# Fitting a helical minibinder to a glutaredoxin domain

The binder covered a mixed surface on a glutaredoxin domain-containing protein from Flavobacteriaceae: loops bearing a cluster of aspartates, an adjoining helix with both amide and aliphatic side chains, and a partly hydrophobic loop beyond it.

Target sequence: MSQPFFKILLHMKYWSLLLFLLVAIHTSAQVQNTTVDSKKPSKIIVYGSDTCHFCIDTKAYLKAHNVAFVYYDVDVNLPKQNEMILKLTKAKIDVSQLSLPVIDKDGEVFTNSIDFEKFLEKIIQ

Starting minibinder, 64 residues: RRQIYYIYIYYIRQQLQQGKIGPTEALQQLEQMLERIERSGDEEEVRSARRMVRAYREEVAAAA

The two are predicted to dock like this:
């Protein structure tokens, strides 16, 4: 009388734990959906100057690779110059040795680096 | 590489917004910066600084 009832209760407890583990595995698999779109176009803003050779070369590189971007000439577009400085400050980038161009790629702010080729590759990766 | 004059212009314009300096003093400070760049800057820096000071003069004139 008591033995069969006891074994059934223990079995149901282990089934509940097993079911809980299966649900946890399915939940983890769904998290990947937020990272799946590797082909989604990046939003790229280029803060540069028409007198800056690196800025000219950056635009040419992005055009040659069919990469969409927005360009602002911060020598004459003073509101966009302000915007660039604010972004650099928020990113804790040292503006006392500023290098153009400055990139905002999907909210990540970075500048021309020691290795200009590596800088260009970072924009399009 | 670009000199740090972008941050200098930003700072002058902030002081103007805060009322710590007037438009004439702000322009005088920008013109002094341009003069220093013209003595020691390369061609890209000089052209850039001239374009910025011209843009600022036009901004001030439009507000007058």
């Amino acid at each position: 009388m008591s033995q069969p009832f006891f074994k059934i209760l223990l079995h149901m407890k282990y089934w509940s734990l097993l079911l809980f583990l299966l649900v946890a595995i399915h939940t983890s698999a769904q998290v990947q959906n937020t990272t799946v779109d590797s082909k989604k176009p990046s939003k790229i803003i280029v803060y540069g100057s028409d007198t800056c050779h690196f800025c000219i070369d950056t635009k040419a590189y992005l055009k040659a690779h069919n990469v969409a971007f927005v360009y602002y000439d911060v020598d004459v577009n003073l509101p966009k110059q302000n915007e660039m400085i604010l972004k650099l400050t928020k990113a804790k980038i040292d503006v006392s040795q500023l290098s153009l161009p400055v990139i905002d790629k999907d909210g990540e702010v970075f500048t021309n680096s020691i290795d200009f080729e590596k800088f260009l590759e970072k924009i399009i990766q | 590489r670009r000199q740090i004059y972008y941050i200098y212009i930003y700072y002058i314009r902030q002081q103007l917004q805060q009322g710590k300096i007037g438009p004439t003093e702000a322009l005088q400070q920008l013109e002094q910066m341009l003069e220093r760049i013209e003595r020691s800057g390369d061609e890209e820096e000089v052209r850039s600084a001239r374009r910025m000071v011209r843009a600022y003069r036009e901004e001030v004139a439009a507000a007058a």

The binder's third helix faced target Thr51 to His53 and the acidic trio Asp50, Asp73 and Asp75. Its first helix lay against the target helix around Asn82 and the loop from Val95 to Leu100. Each variant was made from, and compared with, the running best, initially the starting design. All structures and binding effects described here were computed, and none was measured in an experiment.

## 1. R51G

Binder Arg51, in the third helix, formed salt bridges with target Asp50, Asp73 and Asp75 and rested against Thr51 and Val76. Replacing it with glycine was expected to reduce affinity greatly, and no reliable bound arrangement emerged. The mutation probably deprived the acidic cluster of its countercharge, and may also have loosened the helix.

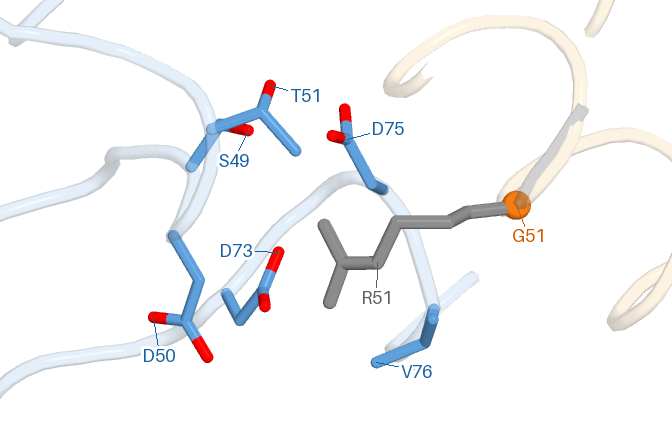
R51G overlaid on the earlier pose, with the old side chain in gray, the new residue in orange and target residues, including Asp50, Asp73 and Asp75, in blue. Only one of the repeated predictions is pictured each time, with dashes for its possible hydrogen bonds; the discussion ignores those that don't recur across predictions.

## 2. R2L

In the binder's opening loop, Arg2 hydrogen-bonded to target Ser49 and Thr51 and touched Leu100. Leucine was expected to leave affinity essentially unchanged, and it was not kept. Leu2 found no lasting partner, while binder Ala55 gained contact with target Leu78. Hydrogen bonds from a flexible chain end may have been worth little.

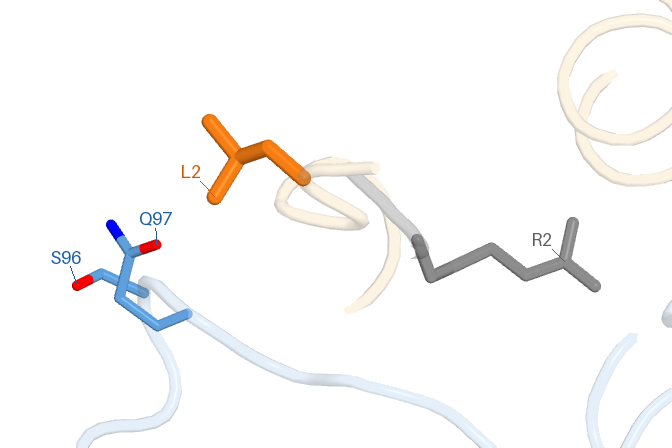
R2L near target Ser96 and Gln97, with the old binder overlaid on the new pose.

## 3. S48Y

Binder Ser48, in the third helix, made a hydrogen bond to target Asp75. With tyrosine in its place, a large reduction in affinity was expected. The binder could not be placed with confidence, plausibly because a bulky ring did not fit where a small hydroxyl had approached the aspartate.

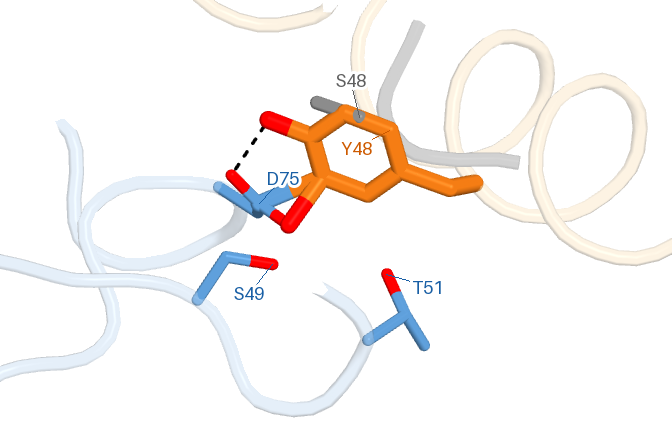
S48Y beside target Ser49, Thr51 and Asp75.

## 4. Q14K/Q17L/M52Q

Gln14 and Gln17 in the binder's first helix had no consistent target contacts, while Met52 in the third leaned on target Asp75. Together, the three mutations were expected to enhance affinity greatly, and this variant became the running best.

Binder Lys14 now lay against target Ile85 and Thr89, and Leu17 against target Asn82 and Ile85. Binder Gln52 hydrogen-bonded to target Asp75 and Gln81. The pose also shifted: binder Ile7 reached target Ser96 and Tyr10 reached target Gln81 and Met84, while binder Tyr6 lost its contacts with Val74, Asp75 and Gln81 of the target. Wider coverage of the target helix and a polar partner for the aspartate could both have helped, but no mutation was tested alone.

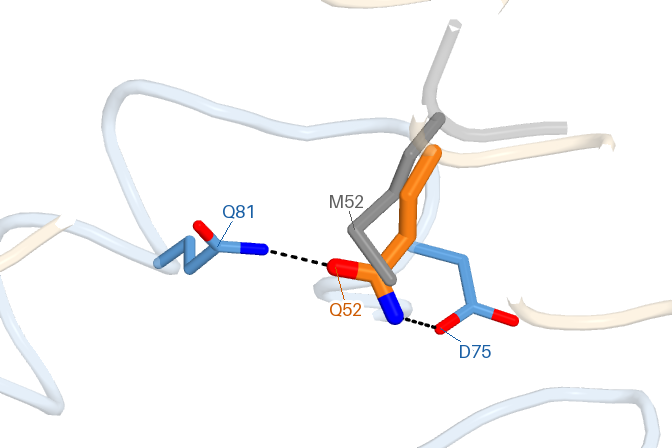
M52Q with target Asp75 and Gln81.

## 5. Y6K

In the new running best, Tyr6 of the binder's first helix rested on target Leu100. Lysine here was expected to reduce affinity sharply. Although Lys6 formed a salt bridge with target Asp75 and a hydrogen bond to Thr51, binder Glu44 lost its hold on target Cys52 and His53. The new polar contacts apparently could not make up for the missing ring and the disturbance nearby.

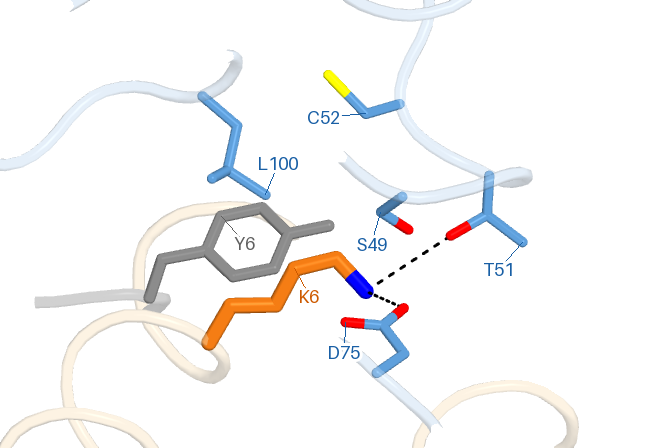
Y6K among target Thr51, Cys52, Asp75 and Leu100.

## 6. L17F/E44N/R51E

Binder Leu17 touched target Asn82 and Ile85. In the third helix, Glu44 lay against target Thr51 and Cys52 and hydrogen-bonded to His53, and binder Arg51 bridged the aspartates. The combination was expected to reduce affinity severely, and it yielded no dependable pose. Repulsion between the new Glu51 and the acidic cluster was a likely cause, though the other mutations may have contributed.

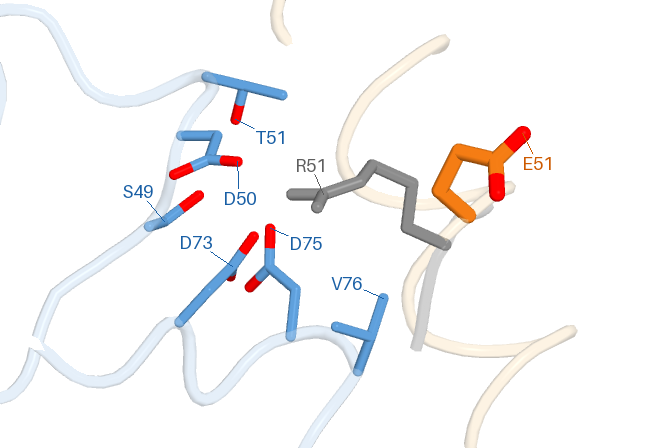
R51E superimposed on the earlier pose, facing target Asp50, Asp73 and Asp75.

## 7. Y6S

Serine replaced the binder's Tyr6 ring, which had contacted target Leu100. Affinity was expected to fall steeply, and the binder's position became uncertain. One lost contact hardly explained so large an effect; the ring may also have filled space or supported neighboring side chains.

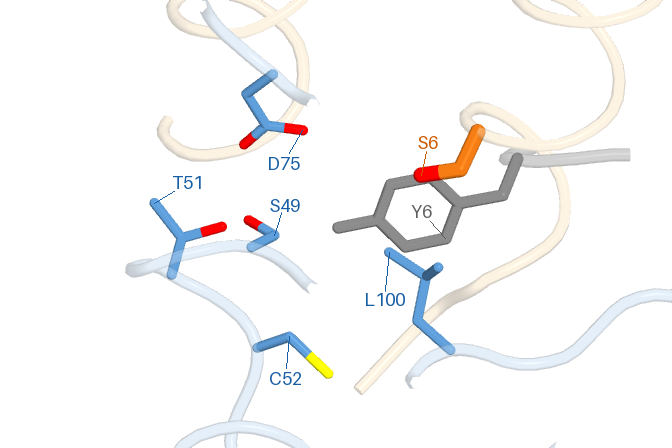
Y6S laid over the earlier pose, near target Thr51, Asp75 and Leu100.

## 8. L17V/R47V/S48A

These mutations shortened three binder side chains: Leu17, against target Asn82 and Ile85; Arg47, in the third helix against target Thr51; and Ser48, bonded to target Asp75. They were expected to reduce affinity greatly. Val17 touched target Asn82 and Leu86, but Val47 and Ala48 only grazed the surface. Binder Glu44 lost contacts with target Cys52 and His53, and Arg51 lost its salt bridge to target Asp50. The polar network seemed to have loosened, with no single mutation clearly responsible.

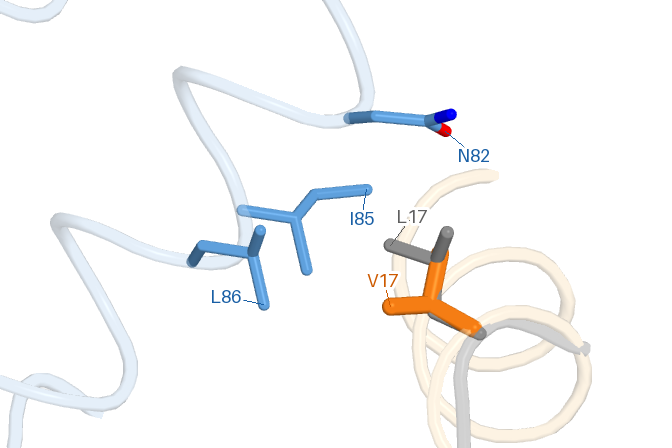
L17V against target Asn82, Ile85 and Leu86.

## 9. Y6R/E44S/A55N

Binder Tyr6 touched target Leu100, Glu44 engaged target Thr51 to His53, and Ala55 in the third helix sat against target Val76 and Leu78. Changing all three was expected to bring a large reduction in affinity.

Arg6 kept the contact with target Leu100 and bonded to Ser49, Thr51 and Asp75. However, Ser44 had no steady partner, Asn55 touched only target Leu78, and binder Ser48 lost its bond to target Asp75. As with lysine, a positive charge at binder position 6 was accompanied by losses along the third helix, which probably outweighed the gains.

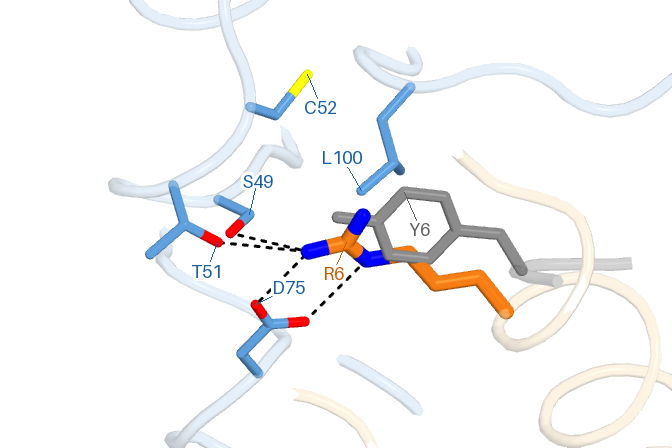
Y6R with target Ser49, Thr51, Asp75 and Leu100.

## 10. R51A

Alanine removed the charged group through which binder Arg51 paired with the three target aspartates. The mutation was expected to reduce affinity drastically, and no convincing complex was predicted. Because alanine favors helices, this suggested that the earlier glycine result reflected the missing arginine side chain more than backbone flexibility.

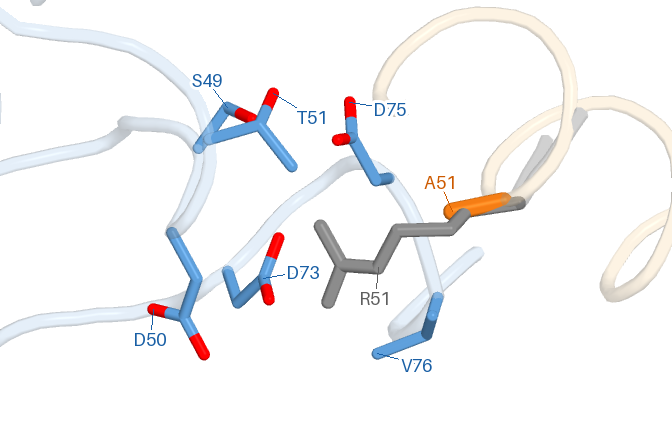
R51A overlaid on the earlier pose beside target Asp50, Asp73 and Asp75.

## 11. Q3Y/Y6E/Y10S

Gln3, in the binder's opening loop, had no regular partner. Binder Tyr6 touched target Leu100, and Tyr10, a helical turn later, nestled among target Gln81, Met84, Ile85 and Leu98. Greatly reduced affinity was expected for this variant, which could not be positioned reliably. Removing two rings and adding a negative charge near target Asp75 were both plausible causes.

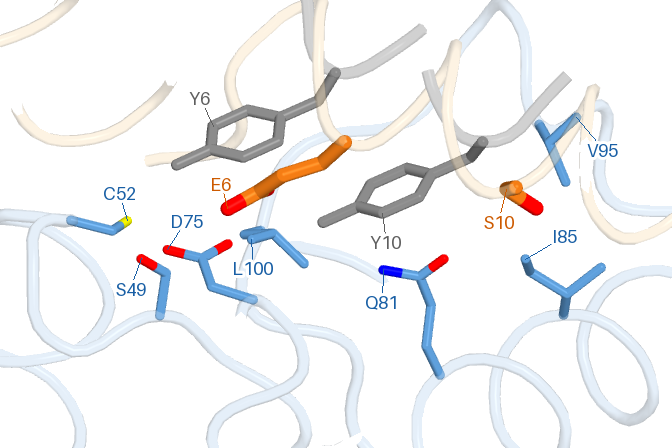
Y10S and Y6E superimposed on the earlier pose, with target Asp75, Gln81, Ile85 and Leu100.

## 12. R13M

From the first helix, binder Arg13 stretched across target Leu78 and Ile85 and hydrogen-bonded to Asn82. Methionine was expected to reduce affinity by a wide margin, and it left the pose unresolved. It could mimic arginine's nonpolar stem but not its charged, hydrogen-bonding tip, which suggested that the tip mattered.

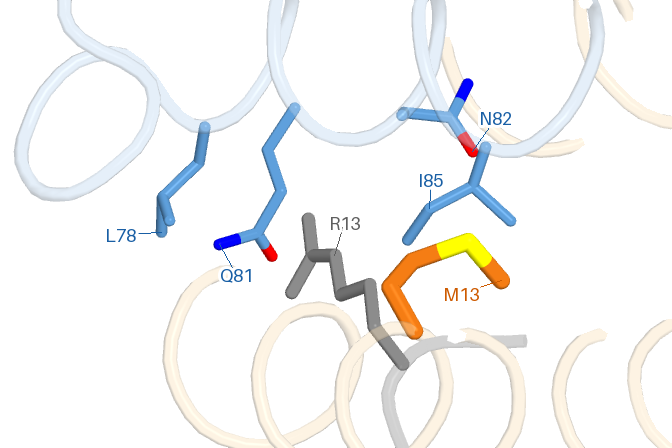
R13M near target Leu78, Gln81, Asn82 and Ile85.

## 13. I7Y

Ile7, in the binder's first helix, contacted target Ser96. Tyrosine was expected to enhance affinity, and the variant was carried forward as the running best. Tyr7 still lay on the same serine, while binder Tyr10 gained contact with target Val95 and Glu44 settled against target His53. A broad ring with a polar edge may have suited this loop better than a branched aliphatic group.

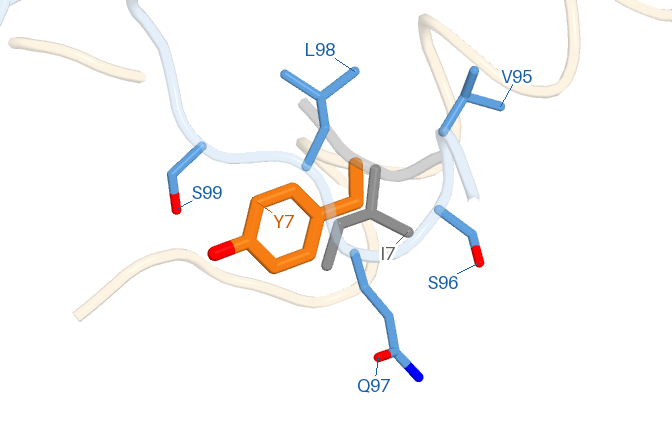
I7Y alongside the target loop from Val95 to Ser99.

## 14. Q3H/Y10F/Q52M

Binder Gln3 still lacked a steady contact, Tyr10 touched target Gln81, Met84, Val95 and Leu98, and binder Gln52 bonded to target Asp75 and Gln81. This set was expected to reduce affinity strongly. His3 remained unengaged and Phe10 stayed well surrounded, but Met52 touched target Asp75 without either hydrogen bond. Binder Glu44 also lost its bond to the backbone of target His53. Loss of the glutamine amide offered one explanation, although the missing tyrosine hydroxyl could also have mattered.

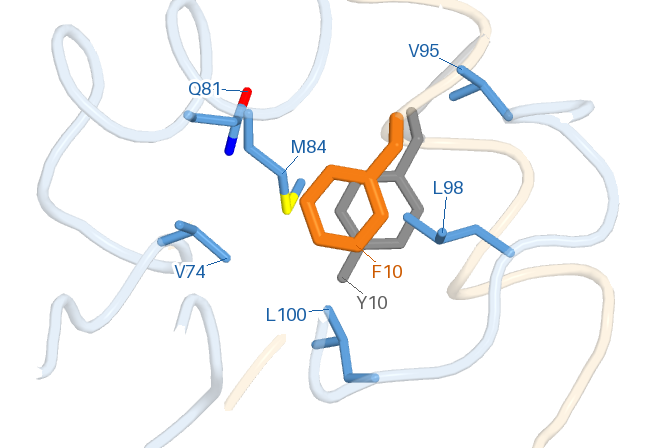
Y10F among target Val74, Gln81, Met84, Leu98 and Leu100.

## 15. Y6I/R51S/A55P

By now binder Tyr6 only brushed target Asp75 and Leu100. Binder Arg51 still held the aspartates, and Ala55 met target Val76 and Leu78. The three mutations were expected to reduce affinity severely, and no trustworthy pose was found. Serine could not replace the salt bridges, and proline may have distorted the third helix.

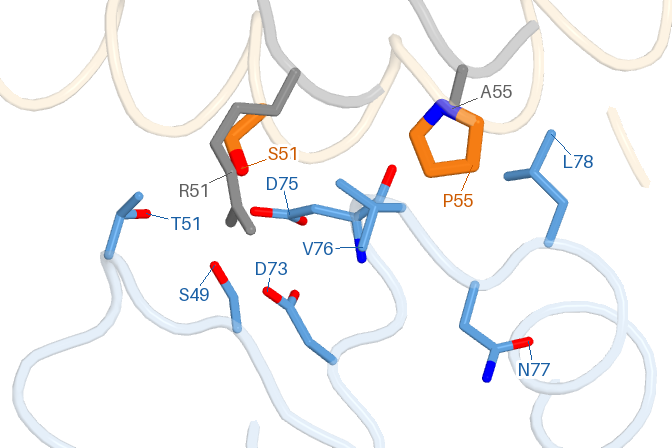
R51S and A55P laid over the earlier pose, near target Asp73, Asp75, Val76 and Leu78.

## 16. Q52T

Binder Gln52 linked target Asp75 and Gln81 through hydrogen bonds. A reduction in affinity was expected with threonine. Thr52 bonded only to the backbone of target Asp75, and binder Glu44 lost its backbone bond to target Thr51. Threonine was probably too short to span both of glutamine's partners.

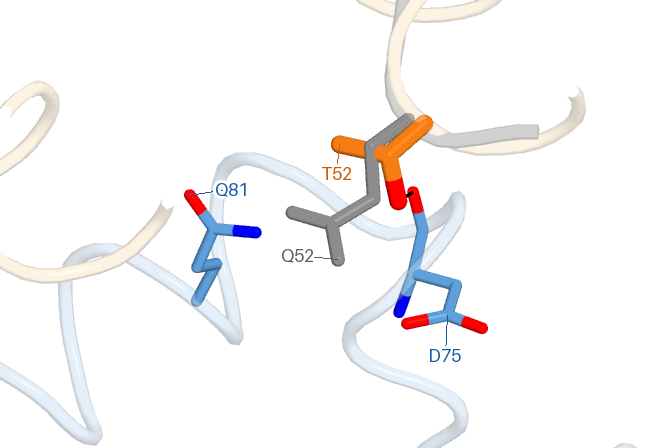
Q52T with target Asp75 and Gln81.

## 17. E44F

Binder Glu44 lay along target Thr51, Cys52 and His53, bonding to both the backbone and side chain of the histidine. Phenylalanine was expected to reduce affinity. It kept the backbone hydrogen bond to target Thr51 and still touched Thr51 and His53, but the histidine bonds and cysteine contact disappeared. Packing alone seemed an incomplete substitute for the carboxylate.

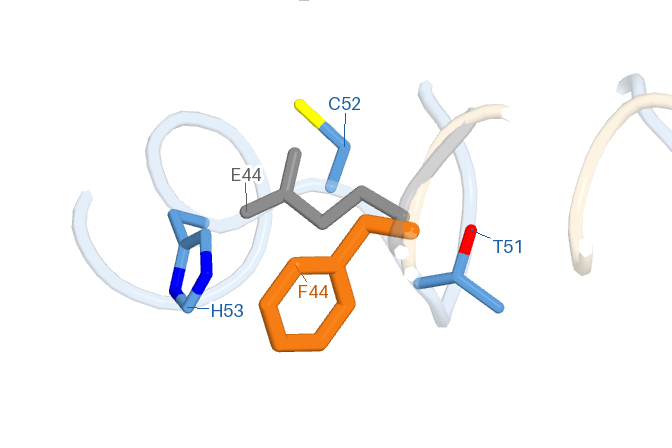
E44F against target Thr51, Cys52 and His53.

## 18. Q52H

Histidine put a polar ring in place of the binder's Gln52 amide, the partner of target Asp75 and Gln81. This was expected to reduce affinity greatly. His52 bonded only to the aspartate's backbone, binder Lys14 left target Thr89, and Glu44 lost contacts with target Thr51 and His53. The rigid ring presumably could not reproduce glutamine's bonding geometry.

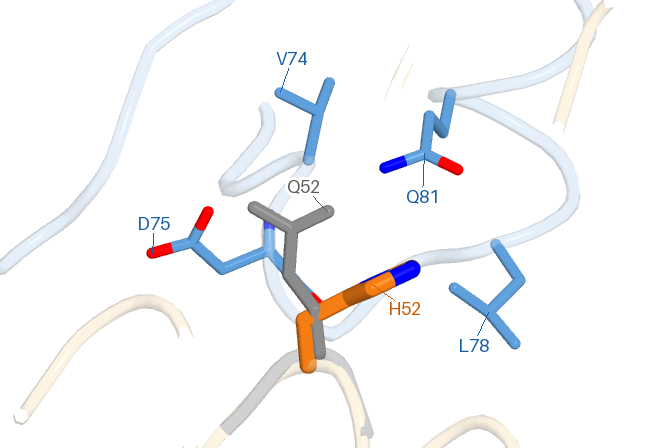
Q52H near target Val74, Asp75, Leu78 and Gln81.

## What the target wants from a binder

The best design overall was variant 13, carrying I7Y/Q14K/Q17L/M52Q. Together these mutations were expected to enhance affinity greatly over the start, and the interface was predicted with confidence.

Final sequence: RRQIYYYYIYYIRKQLLQGKIGPTEALQQLEQMLERIERSGDEEEVRSARRQVRAYREEVAAAA

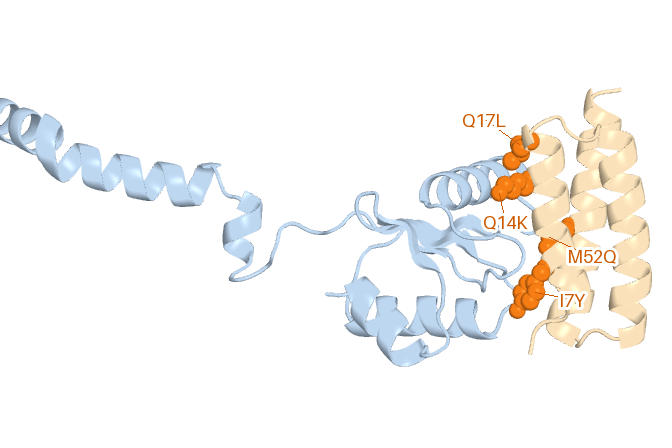
The final complex, with the target in pale blue, the binder in pale orange and side chains that differ from the start as orange spheres.

On the binder's third helix, the predictions favored a closely fitted polar network: arginine at position 51 for the target's aspartate cluster, a small serine at 48 for target Asp75, glutamine at 52 to join target Asp75 and Gln81, and glutamate at 44 for target His53.

On the first helix, they favored tyrosines at 6 and 7 and arginine at 13, which reached target Asn82. Binder Tyr10, Lys14 and Leu17 supplied further packing on the target helix, although those positions were changed only in combinations. Binder position 2 tolerated the loss of its contacts.

The predictions argued against removing the positive charge at binder position 51, adding bulk at 48, replacing the ring at 6, or giving up the hydrogen-bonding groups at 13, 44 and 52. They favored extending the interface while preserving the third helix's polar network, since even a new salt bridge came with lower predicted affinity when that network was disturbed.